# Substitution by substitution: a nanobody against an SCP2 domain

The target was an SCP2 sterol-binding domain-containing protein from Actinomycetota: MTTGTSERRRSPAAAFFDDLAGRGCEPLLKNVSGTIRFDLDDGGRVEHWSVSIDEGDVAVSHSRARADAVIRLAKSTFEGMIGGRVNAMAATLRGELVAEGDLSLMTMFQRVFPGPAGT

The starting binder was this nanobody, numbered sequentially along its chain: EVQLVESGGGLVQTGGSLRLSCTASGSISSFFITGWYRQVPGTQYELVAGIYSTGETSYEDSVKGRFTISRDNAKNTLYLQMNSLKPEDTGMYYCAGVKSGGGDTSWGQGTQVTVSS

Folding the sequences together gives this model.
Amino acid sequence: MTTGTSERRRSPAAAFFDDLAGRGCEPLLKNVSGTIRFDLDDGGRVEHWSVSIDEGDVAVSHSRARADAVIRLAKSTFEGMIGGRVNAMAATLRGELVAEGDLSLMTMFQRVFPGPAGT
Amino acid sequence: EVQLVESGGGLVQTGGSLRLSCTASGSISSFFITGWYRQVPGTQYELVAGIYSTGETSYEDSVKGRFTISRDNAKNTLYLQMNSLKPEDTGMYYCAGVKSGGGDTSWGQGTQVTVSS
Repeated sequence: MTTGTSERRRSPAAAFFDDLAGRGCEPLLKNVSGTIRFDLDDGGRVEHWSVSIDEGDVAVSHSRARADAVIRLAKSTFEGMIGGRVNAMAATLRGELVAEGDLSLMTMFQRVFPGPAGT
Repeated sequence: EVQLVESGGGLVQTGGSLRLSCTASGSISSFFITGWYRQVPGTQYELVAGIYSTGETSYEDSVKGRFTISRDNAKNTLYLQMNSLKPEDTGMYYCAGVKSGGGDTSWGQGTQVTVSS
């Protein structure tokens, strides 16, 4: 315990990616290979999270390099998705999430989010 | 520019069934996601059911087990089979679709579903 009254807190988005990277192999992605980049808009500043998958083995970086799929959305919307409060399909239909590239890869990756709830 | 046209709404008694259809003026296979929204009087729009081009589906909790979404690319049509209808299902139902790459979402004009006691 340092001098603060609480430990430094990661954003929910950062915690999600750190946890994903800390797994050995993600079973839900075991037949998935490719690179997905998440561009999270946080009040006009864009965070880049590049997720590289090799038959379930996941590595995460902040690379802006070309990816097989790119998903762009507000950071708050992404945090709603990983928290189970926002349905990815609904967000895409509302224009809050823009997806480009390998659609199969994007559909398979969403398996790691909590189950979808309508809205 | 793809237009969506809904049909199949109407008046039905509690416990009844309806099948909604949504026909696209262009190829429905060009949509990454297609789905059905509804506006129940006094509420916000909600996604009732959706289907990815890969075939994966999503349903609102209150309709699971009663409603089935399906997509027939050969007929260029999206369907919503609604069984065991309740008065709470009364509302305007809209077909919607979005392509990858950030194009505007296509919306139909809506079809009214009214479930009487």

None of these binders was made or tested, so all structures and binding effects are predictions.

## Trial 1: S58R/G97D/G101Y/T105L

In the starting binder, S58 of CDR2 hydrogen-bonded to target N87 and lay against M89. In CDR3, G97 grazed target L93, G101 made a backbone-to-backbone hydrogen bond with target A99, and T105 touched L93 and bonded to its backbone.

Predicted binding of the target after S58R/G97D/G101Y/T105L deteriorated sharply. The variant could not be placed reliably on the target, and no single substitution could be blamed. The starting design remained the parent sequence.

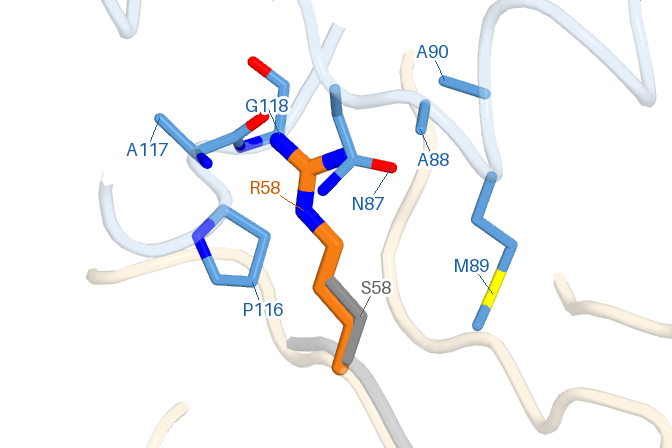
S58R overlaid on the parent's pose near target N87, M89 and A90, with the old side chain gray, the new one orange and target residues blue. These views use one predicted model apiece and draw its polar contacts as dashes; the description keeps to bonds found in a majority of the models.

## Trial 2: I33A

The binder's I33, in CDR1, rested against M89, T92 and L93 on a target helix. What I33A produced was tighter predicted binding, and this variant became the parent sequence.

A33 kept only the contact with L93, but its neighbour F32 now reached target T92, A99 and T107 as well as L103 and M106. Trimming a branched side chain may have let the loop settle more snugly.

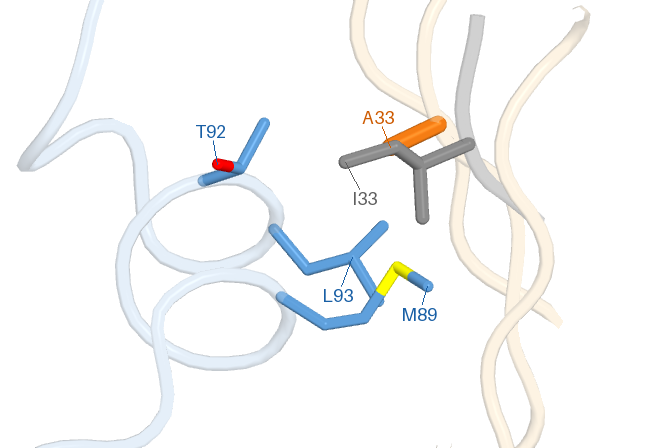
I33A beside target M89, T92 and L93.

## Trial 3: T57Y/A96L/V98G/T105W

Binder T57 in CDR2 and A96 in CDR3 only brushed target M89 and L93, respectively. The binder's V98 leaned on target T92 and L93, while T105 bonded to the L93 backbone.

With T57Y/A96L/V98G/T105W in place, the binder was predicted to underperform the parent sequence by a wide margin. No dependable complex emerged. Adding three bulky side chains while removing the valine may have spoiled the fit around the helix.

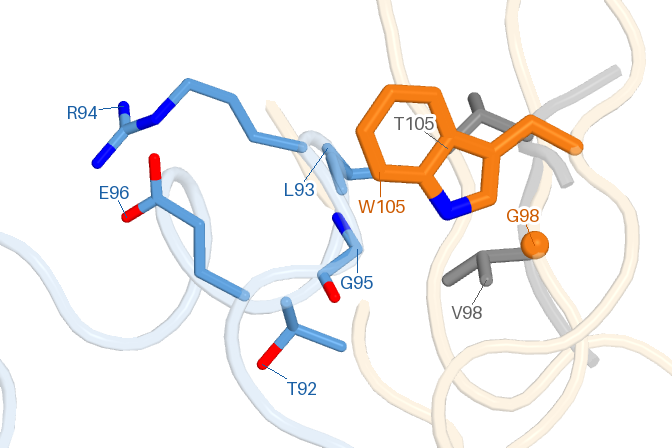
T105W and V98G overlaid on the parent's pose, with target T92 through E96.

## Trial 4: F32Y/A33I/G50Y/S58T

In CDR1, F32 contacted target T92, A99, L103, M106 and T107, and A33 touched L93. In CDR2, G50 skimmed target M89, and S58 engaged N87 and M89.

Modelled binding after F32Y/A33I/G50Y/S58T deteriorated greatly, with no trustworthy bound arrangement. Restoring isoleucine reversed the earlier gain, but its share of this loss could not be separated from the others.

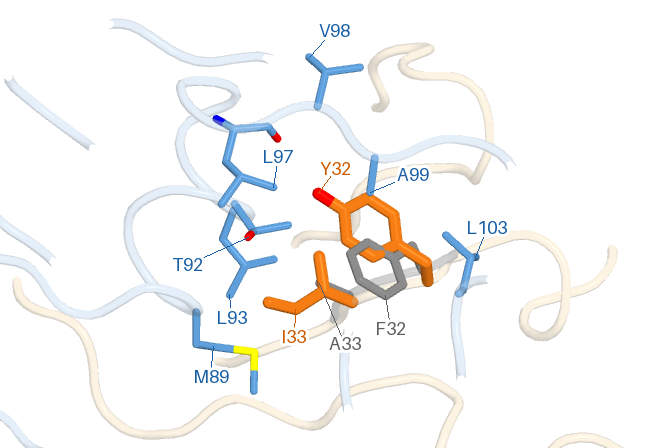
F32Y and A33I overlaid on the parent's pose near target M89, T92, L93 and L103.

## Trial 5: S53I/T54Y/S100W/G102V

In CDR2, S53 had no lasting contact, while T54 touched target S104 and hydrogen-bonded to T107. In CDR3, S100 met target L103 and G102 grazed target V98. What S53I/T54Y/S100W/G102V produced was much weaker predicted binding.

W100 spread across target A99 through L103 and M106, bonding to the backbone of target G101. The binder's Y54 lacked the T107 hydrogen bond, and I53 and V102 made little or no contact. The tryptophan's broad footprint evidently did not ensure a better fit.

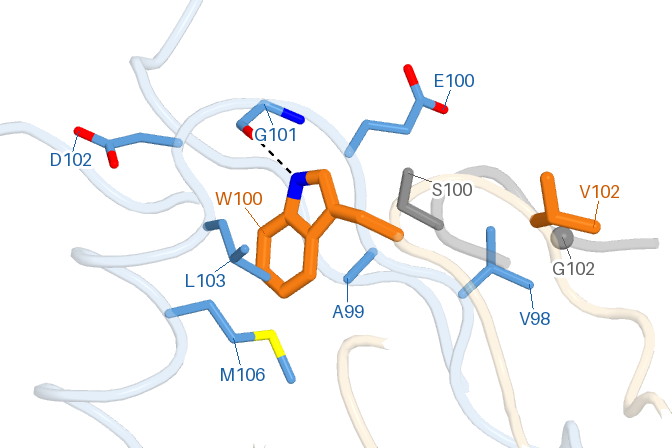
S100W and G102V with target V98 through L103 and M106.

## Trial 6: F32I/G35L/E56T/G101H

Binder F32 sat in the patch around target L103 and M106, and G35, also in CDR1, lay at the edge of target L93. E56 in CDR2 touched target T107, and binder G101 paired with the A99 backbone.

With F32I/G35L/E56T/G101H in place, the binder was expected to fall far short of the parent sequence. Its position on the target was too uncertain for contacts to explain why.

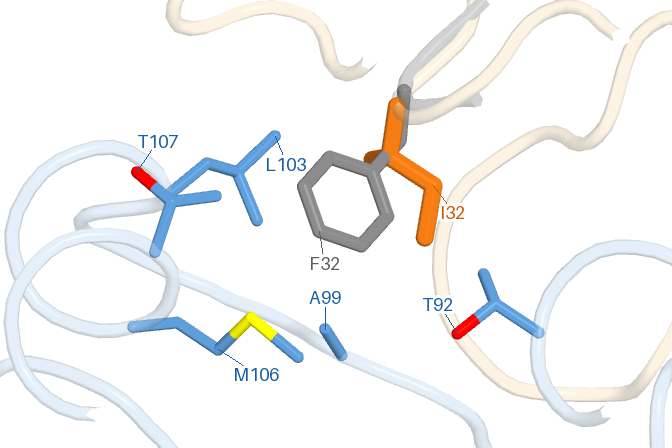
F32I overlaid on the parent's pose among target T92, A99, L103, M106 and T107.

## Trial 7: G103R

The binder's G103, in CDR3, made no persistent contact with the target. Computed binding after G103R remained comparable, so the parent sequence was kept.

R103 lay along target G95 and V98 and hydrogen-bonded to the G95 backbone, a natural job for arginine's long, donor-rich side chain. Meanwhile, binder S100 lost touch with target L103, so the gain and loss may have cancelled.

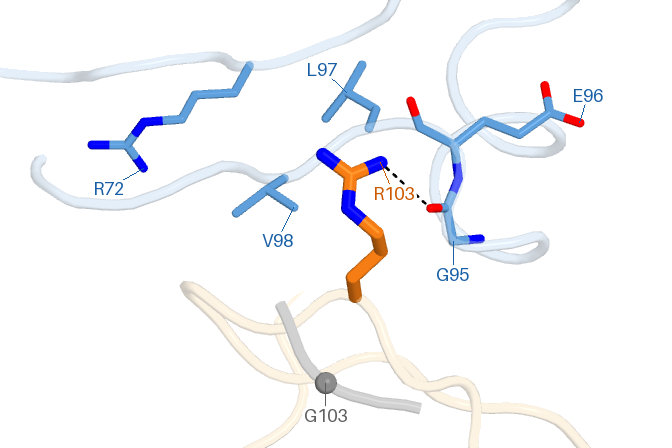
G103R with target R72 and G95 through V98.

## Trial 8: Y52W

Y52, in CDR2, pressed against target M89, T92, T107 and Q110 and hydrogen-bonded to Q110. What Y52W produced was essentially unaltered predicted binding, and it was not carried forward.

W52 covered target A88, M89, T92, M106 and T107, while binder E56 took over hydrogen bonding to Q110. This partly hydrophobic surface appeared to accept either aromatic ring.

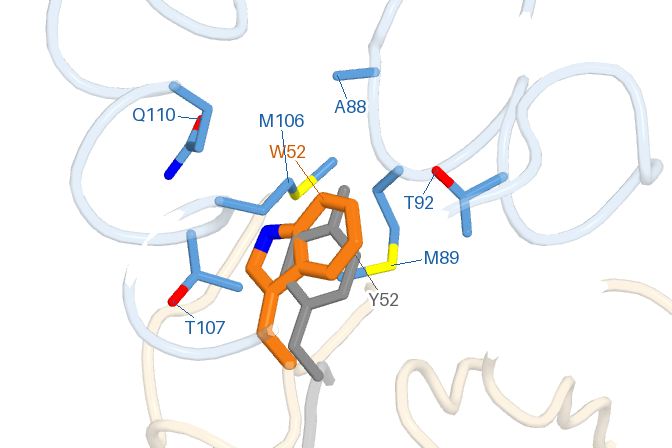
Y52W among target A88, M89, T92, M106, T107 and Q110.

## Trial 9: V98N/S100A/G102R/G103R

Within CDR3, V98 rested on target T92 and L93, S100 touched target L103, G102 brushed target V98, and G103 had no regular partner. With V98N/S100A/G102R/G103R in place, the binder was predicted to outperform the parent sequence, and it became the new parent.

N98, A100 and R102 kept their predecessors' contacts. R103 again reached target G95 and V98 and bonded to the G95 backbone, but this time position 100 held on to L103. Having both may explain the gain, though G103R alone had been neutral and no one substitution can take the credit.

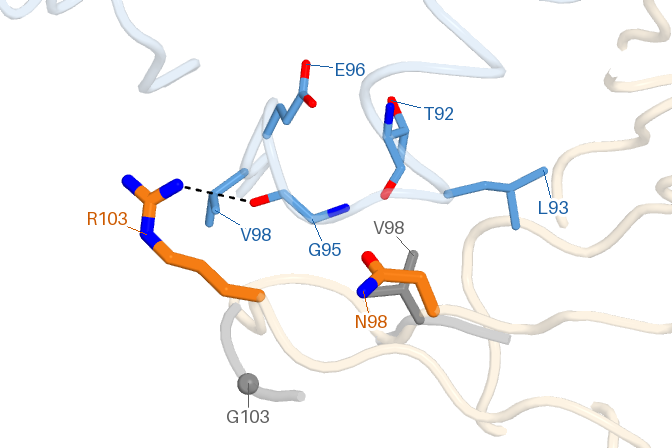
V98N and G103R with target T92, L93, G95, E96 and V98.

## Trial 10: T54S

In the new parent, T54 nestled against target L103, S104 and T107 and hydrogen-bonded to T107. Predicted binding after T54S deteriorated.

S54 touched only T107, without the hydrogen bond. Binder A33 also lost target T92, although framework Y37 gained a bond to the target's A90 backbone. Serine retains a hydroxyl, so threonine's methyl group probably both filled space and helped orient that hydroxyl.

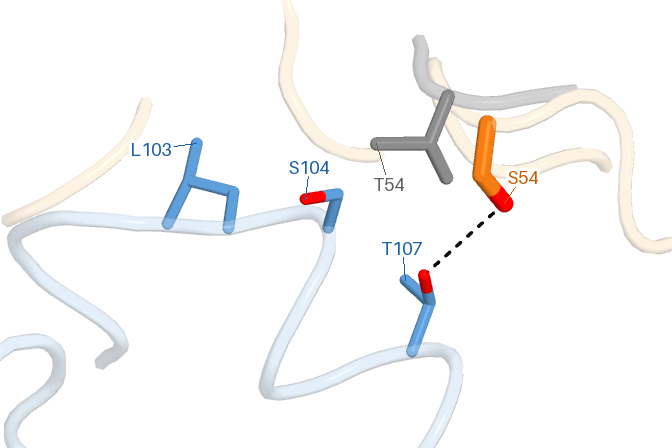
T54S beside target L103, S104 and T107.

## Trial 11: G50W

The binder's G50 made only glancing contact with target M89. What G50W produced was far weaker modelled binding.

No convincing complex was found. Glycine has no side chain, and the likeliest reading is that tryptophan filled space needed by M89 or by neighbouring binder residues. The same could apply to G50Y in trial 4.

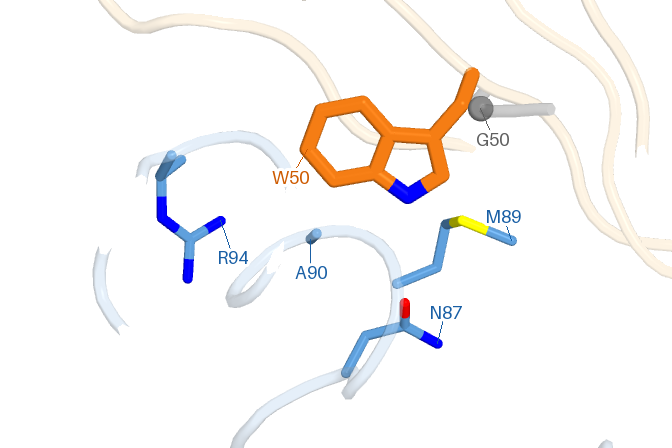
G50W near target N87, M89, A90 and R94.

## Trial 12: G50L/E56D/S58Q/R103Y

Binder G50 bordered target M89, E56 touched target T107 and formed a salt bridge with R111, and S58 engaged N87 and M89. The binder's R103 held target G95 and V98.

With G50L/E56D/S58Q/R103Y in place, the binder was computed to underperform the parent sequence badly, and it had no well-defined placement. Crowding at position 50 was again plausible, but three polar contact residues had changed too.

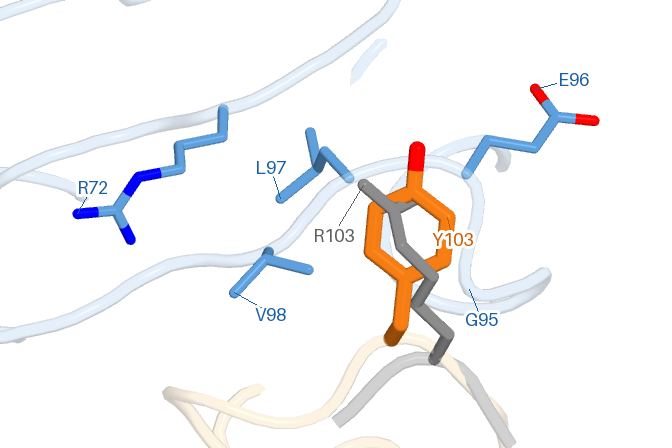
R103Y with target R72 and G95 through V98.

## Trial 13: G50I/I51Y/T54Y/N98K

In CDR2, G50 and I51 both skimmed target M89, and T54 bonded to target T107. In CDR3, N98 lay against target T92 and L93.

Predicted binding after G50I/I51Y/T54Y/N98K deteriorated steeply. Like the earlier variants with a large residue at position 50, this one lacked a reliable bound structure. That pattern suggested a shortage of room, without clearing the other substitutions.

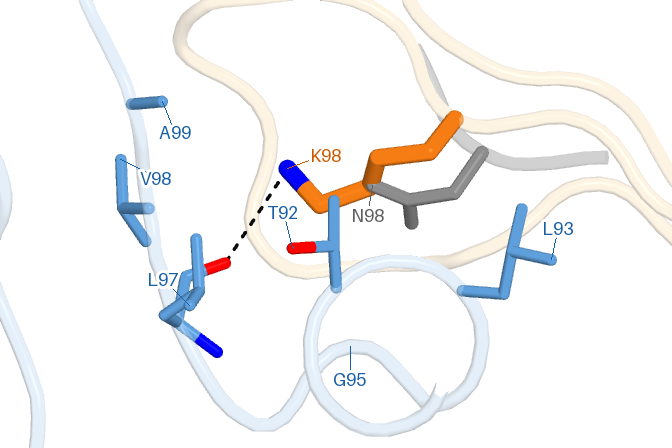
N98K near target T92, L93, G95 and V98.

## Trial 14: E56Y/G97K/N98G/T105R

The binder's E56 paired with target R111 and touched T107. Binder G97, N98 and T105 clustered around target L93, with T105 bonding to its backbone. What E56Y/G97K/N98G/T105R produced was much weaker computed binding.

Y56 still touched T107 but could not form the salt bridge. K97 and G98 merely grazed target T92 and L93, and R105 found no stable partner. Binder A33 and L47 also lost L93. Despite new contacts with target M89 and A90, the grip around that leucine seemed to have come undone.

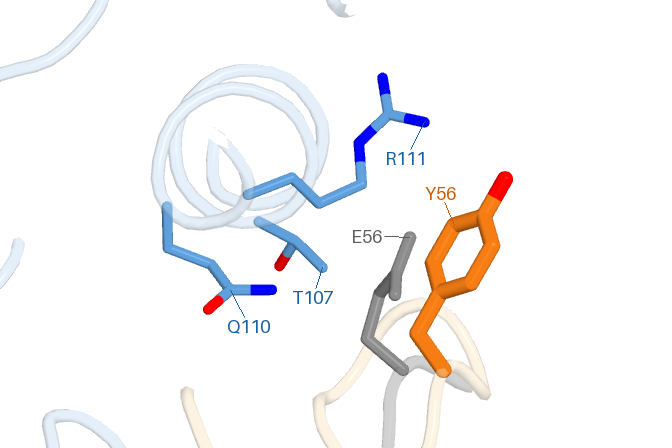
E56Y beside target T107, Q110 and R111.

## Trial 15: T105L

T105, in CDR3, both touched target L93 and hydrogen-bonded to its backbone. With T105L in place, the binder was predicted to trail the parent sequence by a long way.

L105 still contacted L93, but the hydrogen bond was gone, and binder E56 slipped off target T107. Leucine cannot replace a hydroxyl, so the position probably needed a small polar group even beside a hydrophobic residue. The earlier losses involving leucine, tryptophan and arginine here fit that reading.

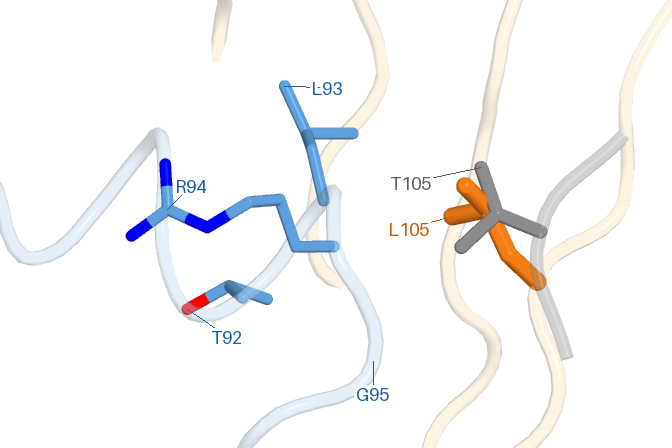
T105L with target T92 through G95.

## Trial 16: T54Y

Binder T54 sat against the target helix carrying L103, S104 and T107, with a hydrogen bond to T107. Modelled binding after T54Y deteriorated severely.

Y54 kept L103 and S104 but lost T107 entirely. In the framework, L47 lost target L93, while Y37 gained a bond to the A90 backbone. With serine apparently too small and tyrosine too long, the site seemed closely matched to threonine.

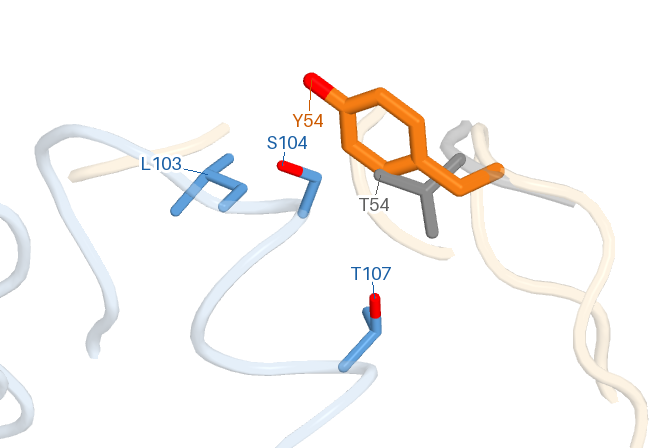
T54Y beside target L103, S104 and T107.

## Trial 17: A100H

The binder's A100, in CDR3, rested on target L103. What A100H produced was far weaker predicted binding.

H100 still touched L103, and the only contact lost was between binder L47 and target L93. The larger ring may have shifted the binder, but the contacts did not explain so big a drop.

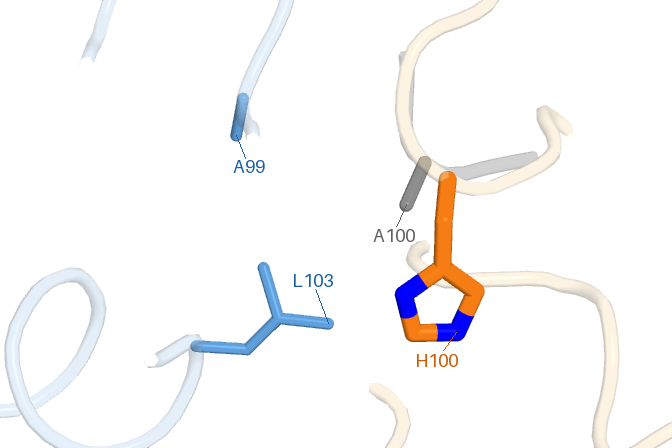
A100H with target A99 and L103.

## Trial 18: F32L

F32, in CDR1, bridged target T92, L103, M106 and T107. With F32L in place, the binder was expected to underperform the parent sequence.

L32 kept all of these except T107. Binder E56 also lost T107 and L47 lost L93, while Y37 gained a bond to target A90 and Y52 reached target M106. Leucine preserved the hydrophobic character, but the broader phenyl ring probably spanned the two helices better.

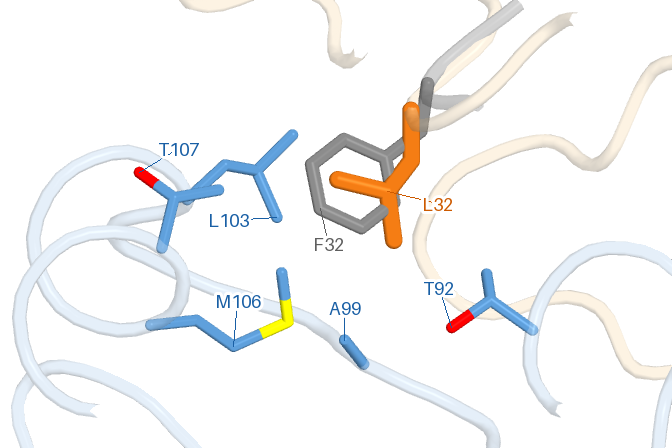
F32L among target T92, A99, L103, M106 and T107.

## Trial 19: E56Q/S58N/Y59L/G101L

In CDR2, E56 formed the salt bridge with target R111, S58 bonded to target N87, and Y59 brushed target A117. Binder G101 paired with the target's A99 backbone. Predicted binding after E56Q/S58N/Y59L/G101L remained comparable, and the parent sequence stayed.

Q56 lost the salt bridge, N58 kept only M89, L59 had no lasting contact, and L101 just grazed target V98 and A99. Binder T54 lost T107, and A100 lost L103. However, binder Y37, A100 and R103 gained hydrogen bonds to the backbones of target A90, A99 and E96, respectively, which may have compensated.

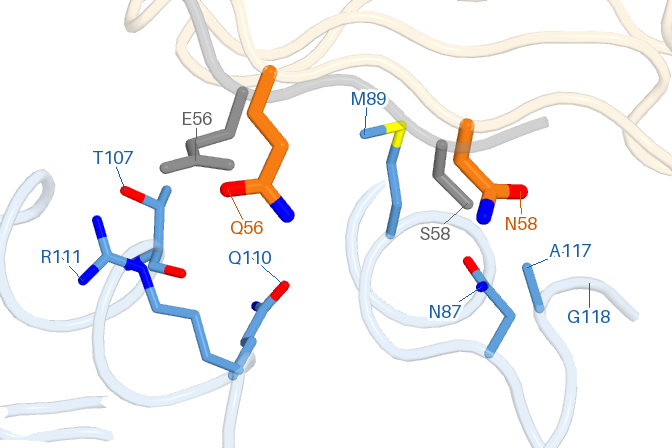
E56Q and S58N with target N87, M89, T107, Q110 and R111.

## The best design

The best design came from trial 9 and carried I33A/V98N/S100A/G102R/G103R. It was predicted to bind far better than the starting nanobody, with a confidently modelled interface.

Its sequence was: EVQLVESGGGLVQTGGSLRLSCTASGSISSFFATGWYRQVPGTQYELVAGIYSTGETSYEDSVKGRFTISRDNAKNTLYLQMNSLKPEDTGMYYCAGNKAGRRDTSWGQGTQVTVSS

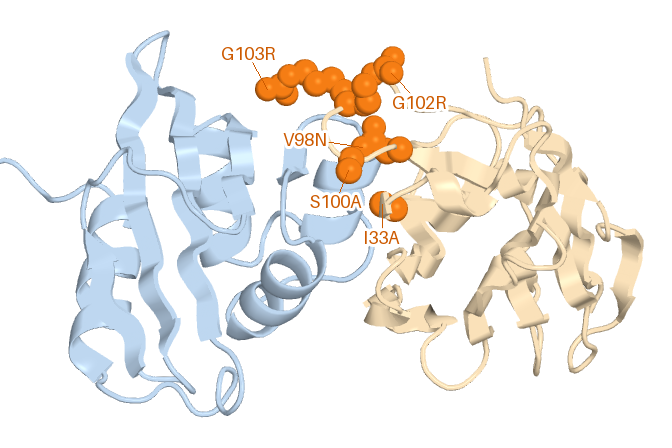
The whole final complex, with the target pale blue, the binder pale orange and side chains that differ from the start as orange spheres.

## What this target wants from a binder

The predictions favored a close fit around two target helices. On the first, target L93 was surrounded by binder A33, Y37, L47, N98 and T105. Alanine did better than isoleucine at 33, and threonine, with its bond to the target backbone, did far better than leucine at 105. Against the second helix, from target L103 to R111, the favored binder residues were phenylalanine at 32, tyrosine or tryptophan at 52, threonine at 54 and something small at 100.

Polar contacts around this core looked more adaptable. Binder R103 reached the target's G95 backbone, though it was part of a predicted gain only alongside other CDR3 substitutions. The bonds made by binder E56, S58 and G101 could be given up in a variant that formed others.

Above all, the predictions argued against adding bulk where the fit was already close. They favored leaving binder position 50 as glycine and keeping large side chains away from 54, 100 and 105.